Q: The target is an LGFP repeat-containing protein from Mycobacteriaceae, possibly a single domain of it: MAPSSTGAAPTSTQIAGKNGTEYTVEGPILAKWETLNDEQKKDLGAPYDNQKNTLDNSGVYQQYDGGVLIYRNGGPVYLVWGKIRDAWNDNQASQGKLGYPTADEMKEPDGSYKSTFEHGTITWKEGDEKATVTAS

The starting nanobody, numbered sequentially along its chain, is: QVQLQESGGGLVQAGGSLRLSCAASGSTSKIYIMGWYRQAPGKEREFVAGISSLGLPLYADSVKGRFTISRDNDTVYLQMNSLKPEDTAVYYCAASKDVFDLSLSEADYWGQGTQVTVSS

Modelled complex:
């Protein structure tokens, strides 16, 4: 039996977007996407573009109907979605004052949701129209 | 579901100035980038300038120092100074729901265009 090829580069796959166009999901973003459970994949929805570098080439992202998978080069891929994504986008996402996410969204003891970023946090309580940004 | 309406085009002599405006209407809450492309006769549409909701601009090299993009909510402006005959084109407003797409390479919405003609 031949030795297995371990530590291989990330694979790629084609995932159809809402319009029927197939988009490539690949590399670290594919690896992260595969860790999502069925409910998370349903909430994230389909990609609507291929992955892209940020303009300053500091990171890589891929846009989905319900969120974004993004990483700073050299770092882990994180998911930003829902109302927290809206607030982050309002602050120019990774290119703004908050920077890149540093963890996936977590549920807090009080039932709210929190995402941490390089320079702040965003929290959202279910039912609120908008999330709250706390810059640091 | 988003409509873009340009205005301000016209005829001007070389060295002159024009100011373009573009108003977005409809479901505009997720429009993060607005800006301008242009297309001269027989040429490909090319990027001119883009601006984020926070006012961060990006310019094509060919217009840096002569054009200024600005934005007030869902209205974007392009101040064009020191105009040259090679600036003659139809100018198209563009908008993107992708906060990262400052160059509007994957713009979601386009206006109908406004003609700018720079005579020598």

A: All structures and outcomes here are computed, and none has experimental support.

Q: The binder's Tyr32, in CDR1, rests against the target's Asn89. Is Tyr32 to Ala predicted to help or harm the complex?

A: Harm it, severely. No reliable binding pose emerges. Alanine removes the whole ring, which may be needed to cover the target helix carrying Asn89.

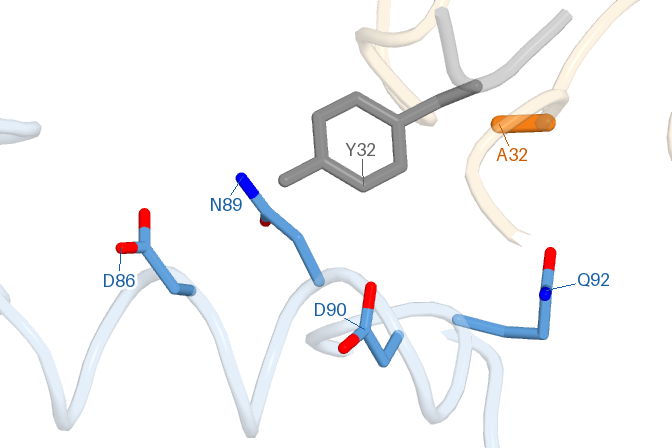
Tyr32 to Ala near the target's Asn89 and Asp90, with the old side chain gray, the new one orange and target residues blue. Each close-up shows one of several predicted models, with close polar atoms joined by dashes; a bond that most other predictions lack is treated as absent in the text.

Q: Back on the starting design, Leu56 in CDR2 touches the target's Gln92. In CDR3, Phe100 nestles among target residues Thr54, Tyr61, Ile70 and Ala93, and Leu102 meets target Leu55. Do Leu56 to Tyr, Phe100 to Leu and Leu102 to Phe improve predicted binding?

A: No, they make it much worse, leaving the binder's placement uncertain. Several hydrophobic contacts change shape at once, so no single replacement can be blamed.

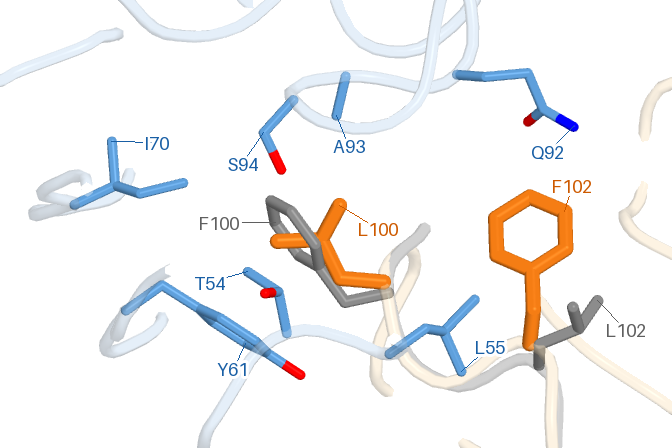
Phe100 to Leu and Leu102 to Phe, with target residues including Leu55, Tyr61 and Ile70.

Q: In CDR2, Leu54 lies against the target's Asn91 and Leu58 grazes its Leu55. Asp98, in CDR3, hydrogen-bonds to target Tyr61 and Gln63 but sits near the like-charged Asp49. Estimate whether Leu54 to Tyr, Leu58 to Asp and Asp98 to Ile improve, impair or maintain binding.

A: They likely impair it greatly, and no dependable complex is predicted. Isoleucine cannot make aspartate's side-chain hydrogen bonds, though the CDR2 replacements could matter as much.

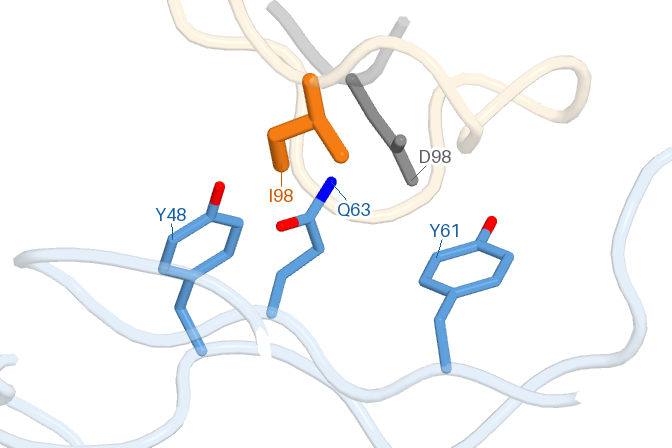
Asp98 to Ile beside the target's Tyr48, Tyr61 and Gln63.

Q: Tyr32 contacts the target's Asn89, Ser52 in CDR2 hydrogen-bonds to its Gln92, and Leu58 skims its Leu55. Would Tyr32 to Phe, Ser52 to Pro and Leu58 to Tyr be a predicted step backward?

A: Yes, a long one, with no settled pose. Proline removes a hydrogen-bonding hydroxyl and constrains the backbone, making it a plausible but unconfirmed cause.

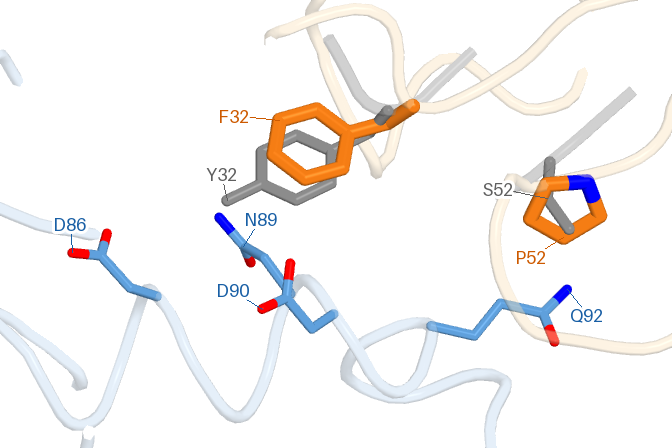
Tyr32 to Phe and Ser52 to Pro near the target's Asn89, Asp90 and Gln92.

Q: Tyr32 and Leu56 meet the target's Asn89 and Gln92 respectively, while Phe100 sits in the pocket by target Tyr61 and Ile70. Are Tyr32 to Phe, Leu56 to Ile and Phe100 to Tyr expected to be harmful or helpful?

A: Very harmful, conservative as they look. The binder has no convincing placement. A hydroxyl may suit that largely hydrophobic pocket poorly, but its effect is not isolated.

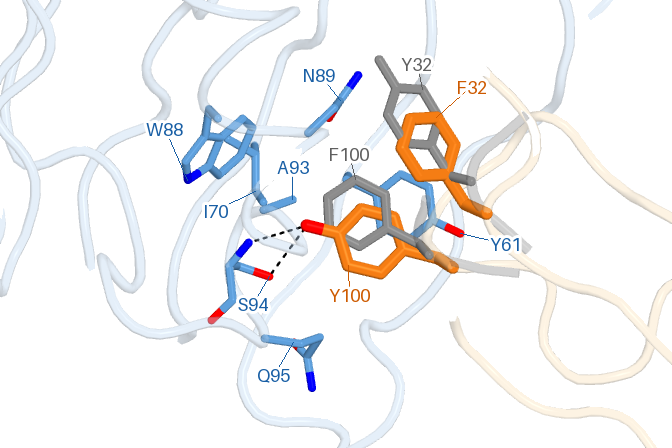
Phe100 to Tyr and Tyr32 to Phe, with target residues including Tyr61, Ile70 and Asn89.

Q: Leu102 leans on the target's Leu55. Does Leu102 to Ile alone improve predicted binding?

A: No, it makes it worse. Ile102 only brushes target Leu55, probably because branching nearer the backbone changes its reach. The binder's Asp98 no longer sits close to target Asp49, but that relief is evidently not enough.

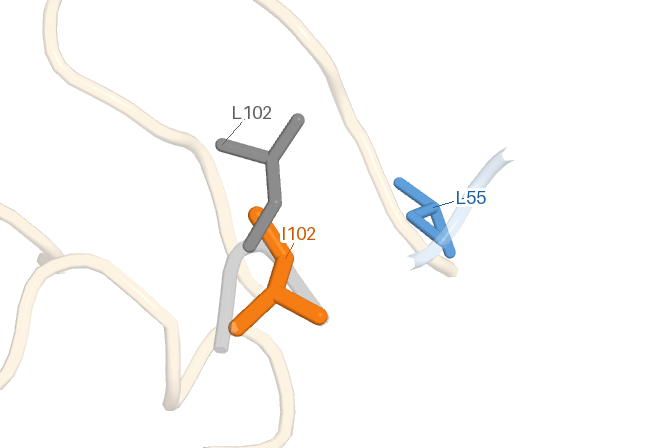
Leu102 to Ile next to the target's Leu55.

Q: Asp98 hydrogen-bonds to the target's Tyr61 and Gln63, close to its negative Asp49. Estimate what Asp98 to Lys does to binding.

A: It likely impairs it badly, with no trustworthy pose remaining. Lysine might seem to complement Asp49, but it is longer and cannot accept hydrogen bonds through its side chain. Aspartate's polar fit apparently outweighs the nearby repulsion.

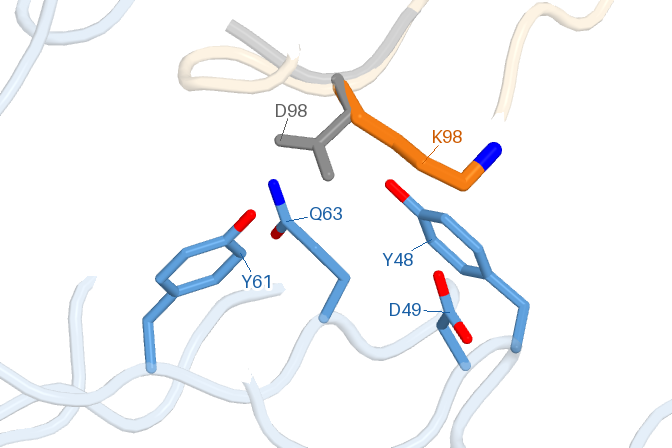
Asp98 to Lys laid onto the earlier design's pose, near the target's Asp49, Tyr61 and Gln63.

Q: Ser53 in CDR2 grazes the target's Asp90, Phe100 occupies the pocket by its Tyr61, and Ser105 in CDR3 has no consistent partner. Would Ser53 to His, Phe100 to Val and Ser105 to Val set the binder back?

A: Yes, predicted binding worsens sharply and the pose becomes unreliable. Valine may be too short for the pocket, although the other replacements cloud that reading.

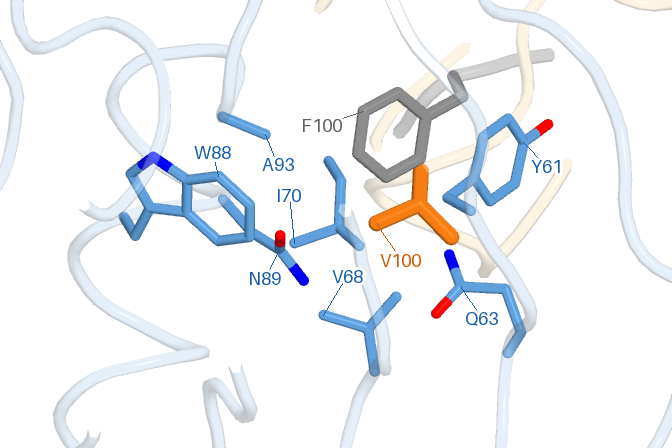
Phe100 to Val laid onto the earlier design's pose, among target residues including Tyr61, Ile70 and Trp88.

Q: Leu102 rests on the target's Leu55, which Leu58 and CDR3's Ser103 touch only lightly. Are Leu58 to Ala, Leu102 to Phe and Ser103 to Glu predicted to harm or help?

A: They help greatly, and all three carry forward in the best design so far. Phe102 keeps the contact with target Leu55, Ala58 still skims it, and Glu103 has no steady partner.

Elsewhere, the binder's Leu56 gains contact with target Leu55, Leu54 reaches target Gln92, and Tyr32 hydrogen-bonds to target Asp90. Asp98 loses both its bond to target Tyr61 and its closeness to Asp49. Trading bulk between positions 58 and 102 may let the loops seat better, but the credit belongs to the set.

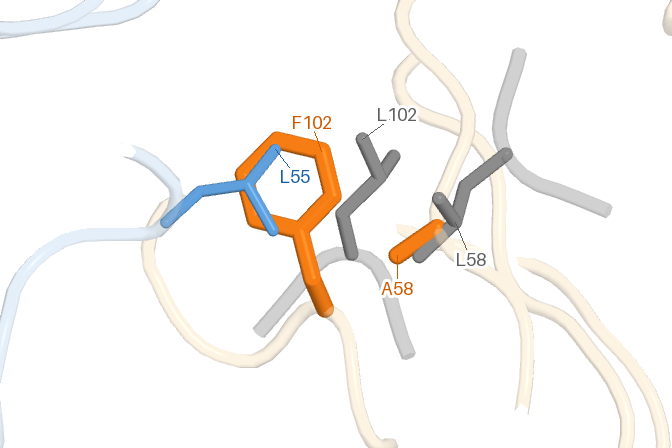
Leu102 to Phe and Leu58 to Ala around the target's Leu55.

Q: In that design, Pro57 in CDR2 brushes the target's Leu55, Asp101 in CDR3 brushes its Lys52, and Phe102 lies on its Leu55. Do Pro57 to Ala, Asp101 to Asn and Phe102 to Ala improve modelled binding?

A: No, it becomes far worse, without a credible pose. Losing the ring probably uncovers Leu55, while losing proline's rigidity or aspartate's charge could also contribute.

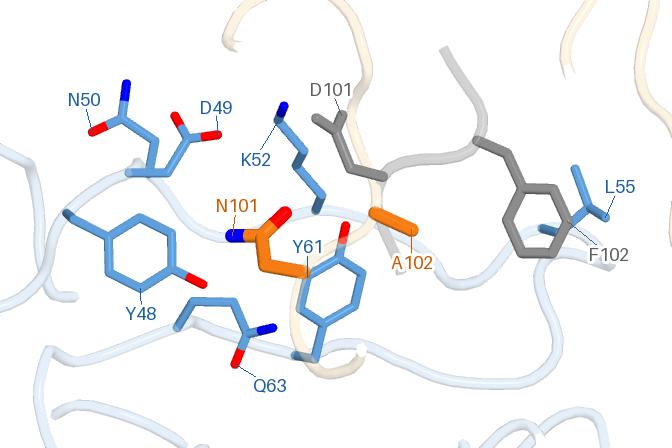
Asp101 to Asn and Phe102 to Ala laid onto the earlier design's pose, near the target's Lys52, Leu55 and Tyr61.

Q: Leu56 now spans the target's Leu55 and Gln92. Estimate whether Leu56 to Tyr alone improves, impairs or maintains binding.

A: It likely impairs it heavily, and no reliable complex forms in the prediction. The larger, rigid side chain probably fits this space poorly. It could also explain the earlier setback that included Tyr56.

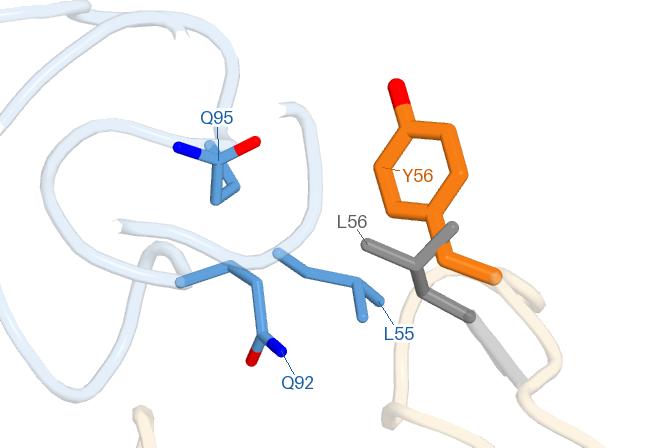
Leu56 to Tyr beside the target's Leu55, Gln92 and Gln95.

Q: Leu54 touches the target's Asn91 and Gln92, and Leu56 its Leu55 and Gln92. Phe100 contacts target Thr54, Tyr61, Gln63, Ile70, Trp88 and Ala93, with a backbone hydrogen bond to Tyr61. Would Leu54 to His, Leu56 to Arg and Phe100 to Ile be a step backward?

A: Yes, predicted binding drops steeply and the placement is unresolved. Polar groups replace the hydrophobic CDR2 contacts while the pocket residue changes shape, and either could be responsible.

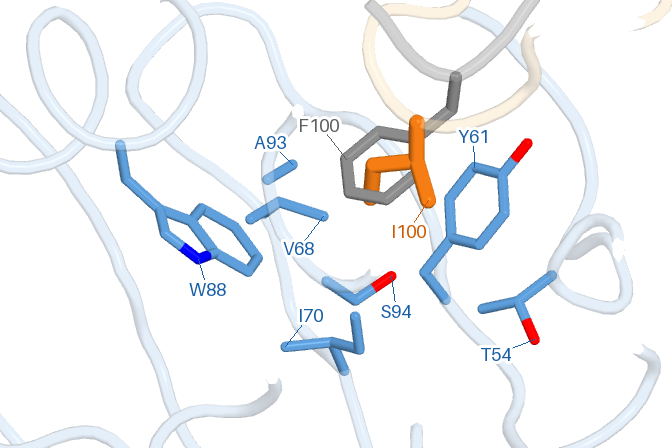
Phe100 to Ile among target residues including Tyr61, Val68, Ile70 and Trp88.

Q: Glu106, in CDR3, lies against the target's similarly charged Asp49. Is Glu106 to Arg expected to be harmful or helpful?

A: Helpful, and it joins the best design so far. Arg106 contacts target Tyr48 and Asp49 and hydrogen-bonds to the Tyr48 backbone. The gain plausibly comes from removing repulsion and placing a long hydrogen-bond donor at an acidic edge.

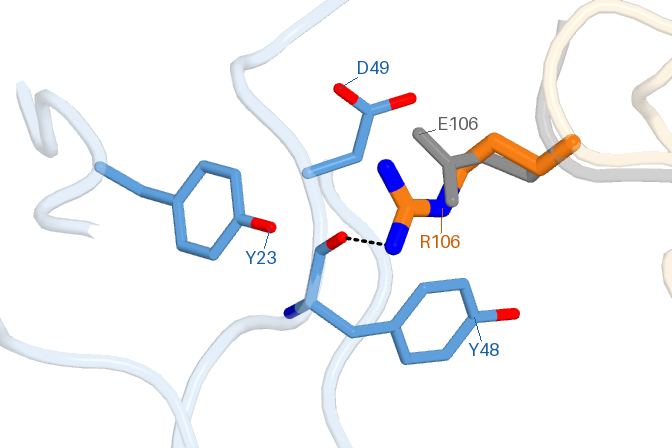
Glu106 to Arg near the target's Tyr23, Tyr48 and Asp49.

Q: With Arg106 in place, Tyr32 touches the target's Asn89 and hydrogen-bonds to its Asp90. Phe100 contacts target Tyr61, Gln63, Ile70, Trp88 and Ala93, and Ser105 hydrogen-bonds to target Lys52. Do Tyr32 to Phe, Phe100 to Leu and Ser105 to Ile improve predicted binding?

A: Yes, and all three are kept. The pose shifts, putting Phe32 against target Asp90 and Gln92, and Ile105 against target Tyr48 and Asp49. Leu100 sits among target Tyr61, Val68, Trp88 and Ala93, its backbone bonded to Tyr61.

The binder's Ser53 takes over from Ser52 in bonding to target Gln92, and Lys97 gains a backbone hydrogen bond to target Asn89. Asp98 loses a bond to target Tyr48 and its packing against Gln63, while Lys30 nears the like-charged target Lys130. Phe32 and Leu100 both appeared in much poorer designs, so their value probably depends on the surrounding residues and pose.

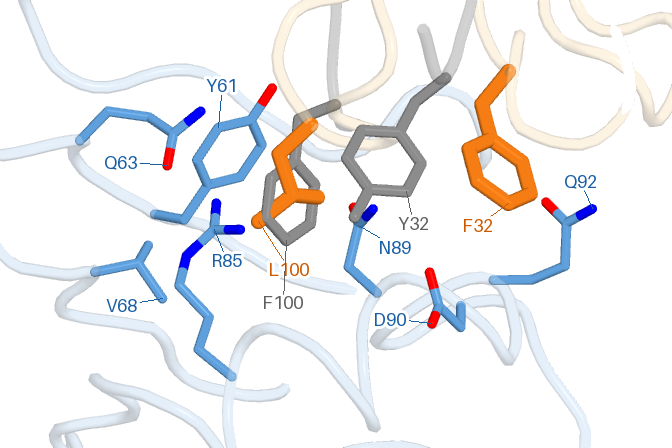
Phe100 to Leu and Tyr32 to Phe, with target residues including Tyr61, Val68, Asp90 and Gln92.

Q: Ser53 now bonds to the target's Gln92, CDR3's Lys97 makes that backbone bond to its Asn89, and Phe102 covers its Lys52, Leu55 and Tyr61. Estimate the effect on binding of Ser53 to Asn, Lys97 to Leu and Phe102 to Leu.

A: They likely impair it. Asn53 and Leu97 preserve the hydrogen bonds, and Leu102 still meets target Leu55 and Tyr61. However, Leu102 loses target Lys52, and the binder's Leu54 comes away from target Gln92. Reduced packing is a reasonable explanation, though no replacement is isolated.

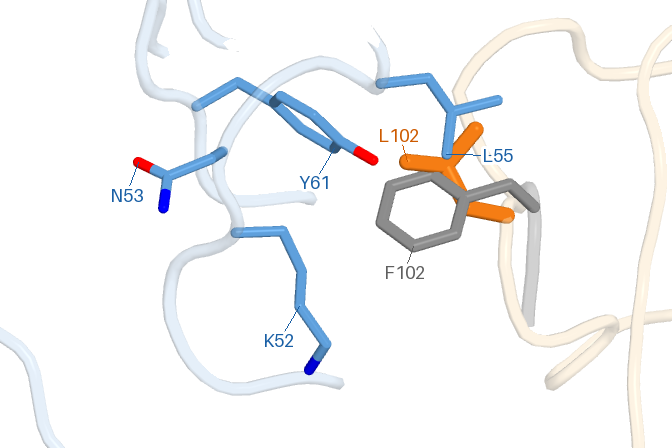
Phe102 to Leu beside the target's Lys52, Leu55 and Tyr61.

Q: Which design comes out best overall?

A: The one with Phe32, Ala58, Leu100, Phe102, Glu103, Ile105 and Arg106, whose confidently modelled interface is predicted to be far better than the starting one: QVQLQESGGGLVQAGGSLRLSCAASGSTSKIFIMGWYRQAPGKEREFVAGISSLGLPAYADSVKGRFTISRDNDTVYLQMNSLKPEDTAVYYCAASKDVLDFELIRADYWGQGTQVTVSS

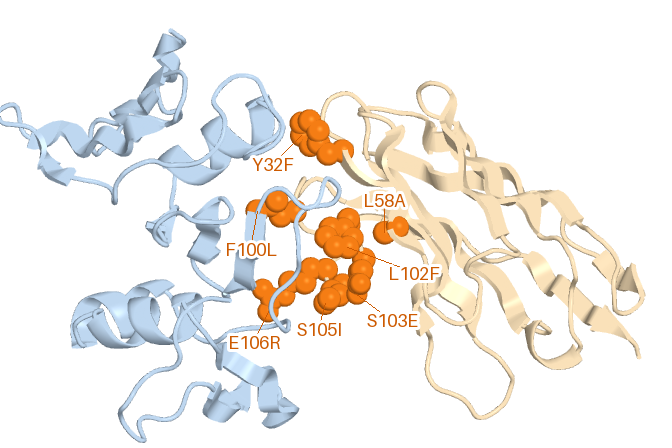
The whole final complex, with the target pale blue, the binder pale orange and side chains that differ from the start as orange spheres.

Q: What does this target want from a binder?

A: The predictions favor a hydrophobic CDR3 center: Val99 against the target's Asn89, Gln92 and Ala93, Leu100 in the pocket by its Tyr61 and Trp88, and Phe102 over its Leu55. Beside these, they favor a ring at binder position 32, leucines at 54 and 56, and a hydrogen bond from position 53 to target Gln92. Ile105 adds packing against target Tyr48.

Complementary charges surround this center. In the best model, the binder's Lys30, Asp98, Glu103 and Arg106 form salt bridges with the target's Asp90, Arg85, Lys52 and Asp65 respectively, and Asp98 also hydrogen-bonds to target Gln63.

The single replacements argue against alanine at 32, tyrosine at 56, lysine at 98, isoleucine at 102 and keeping glutamate at 106. Valine, isoleucine and tyrosine at 100 appear only in poor combinations, which is weaker evidence, since leucine there also fares badly in one setting and well in another.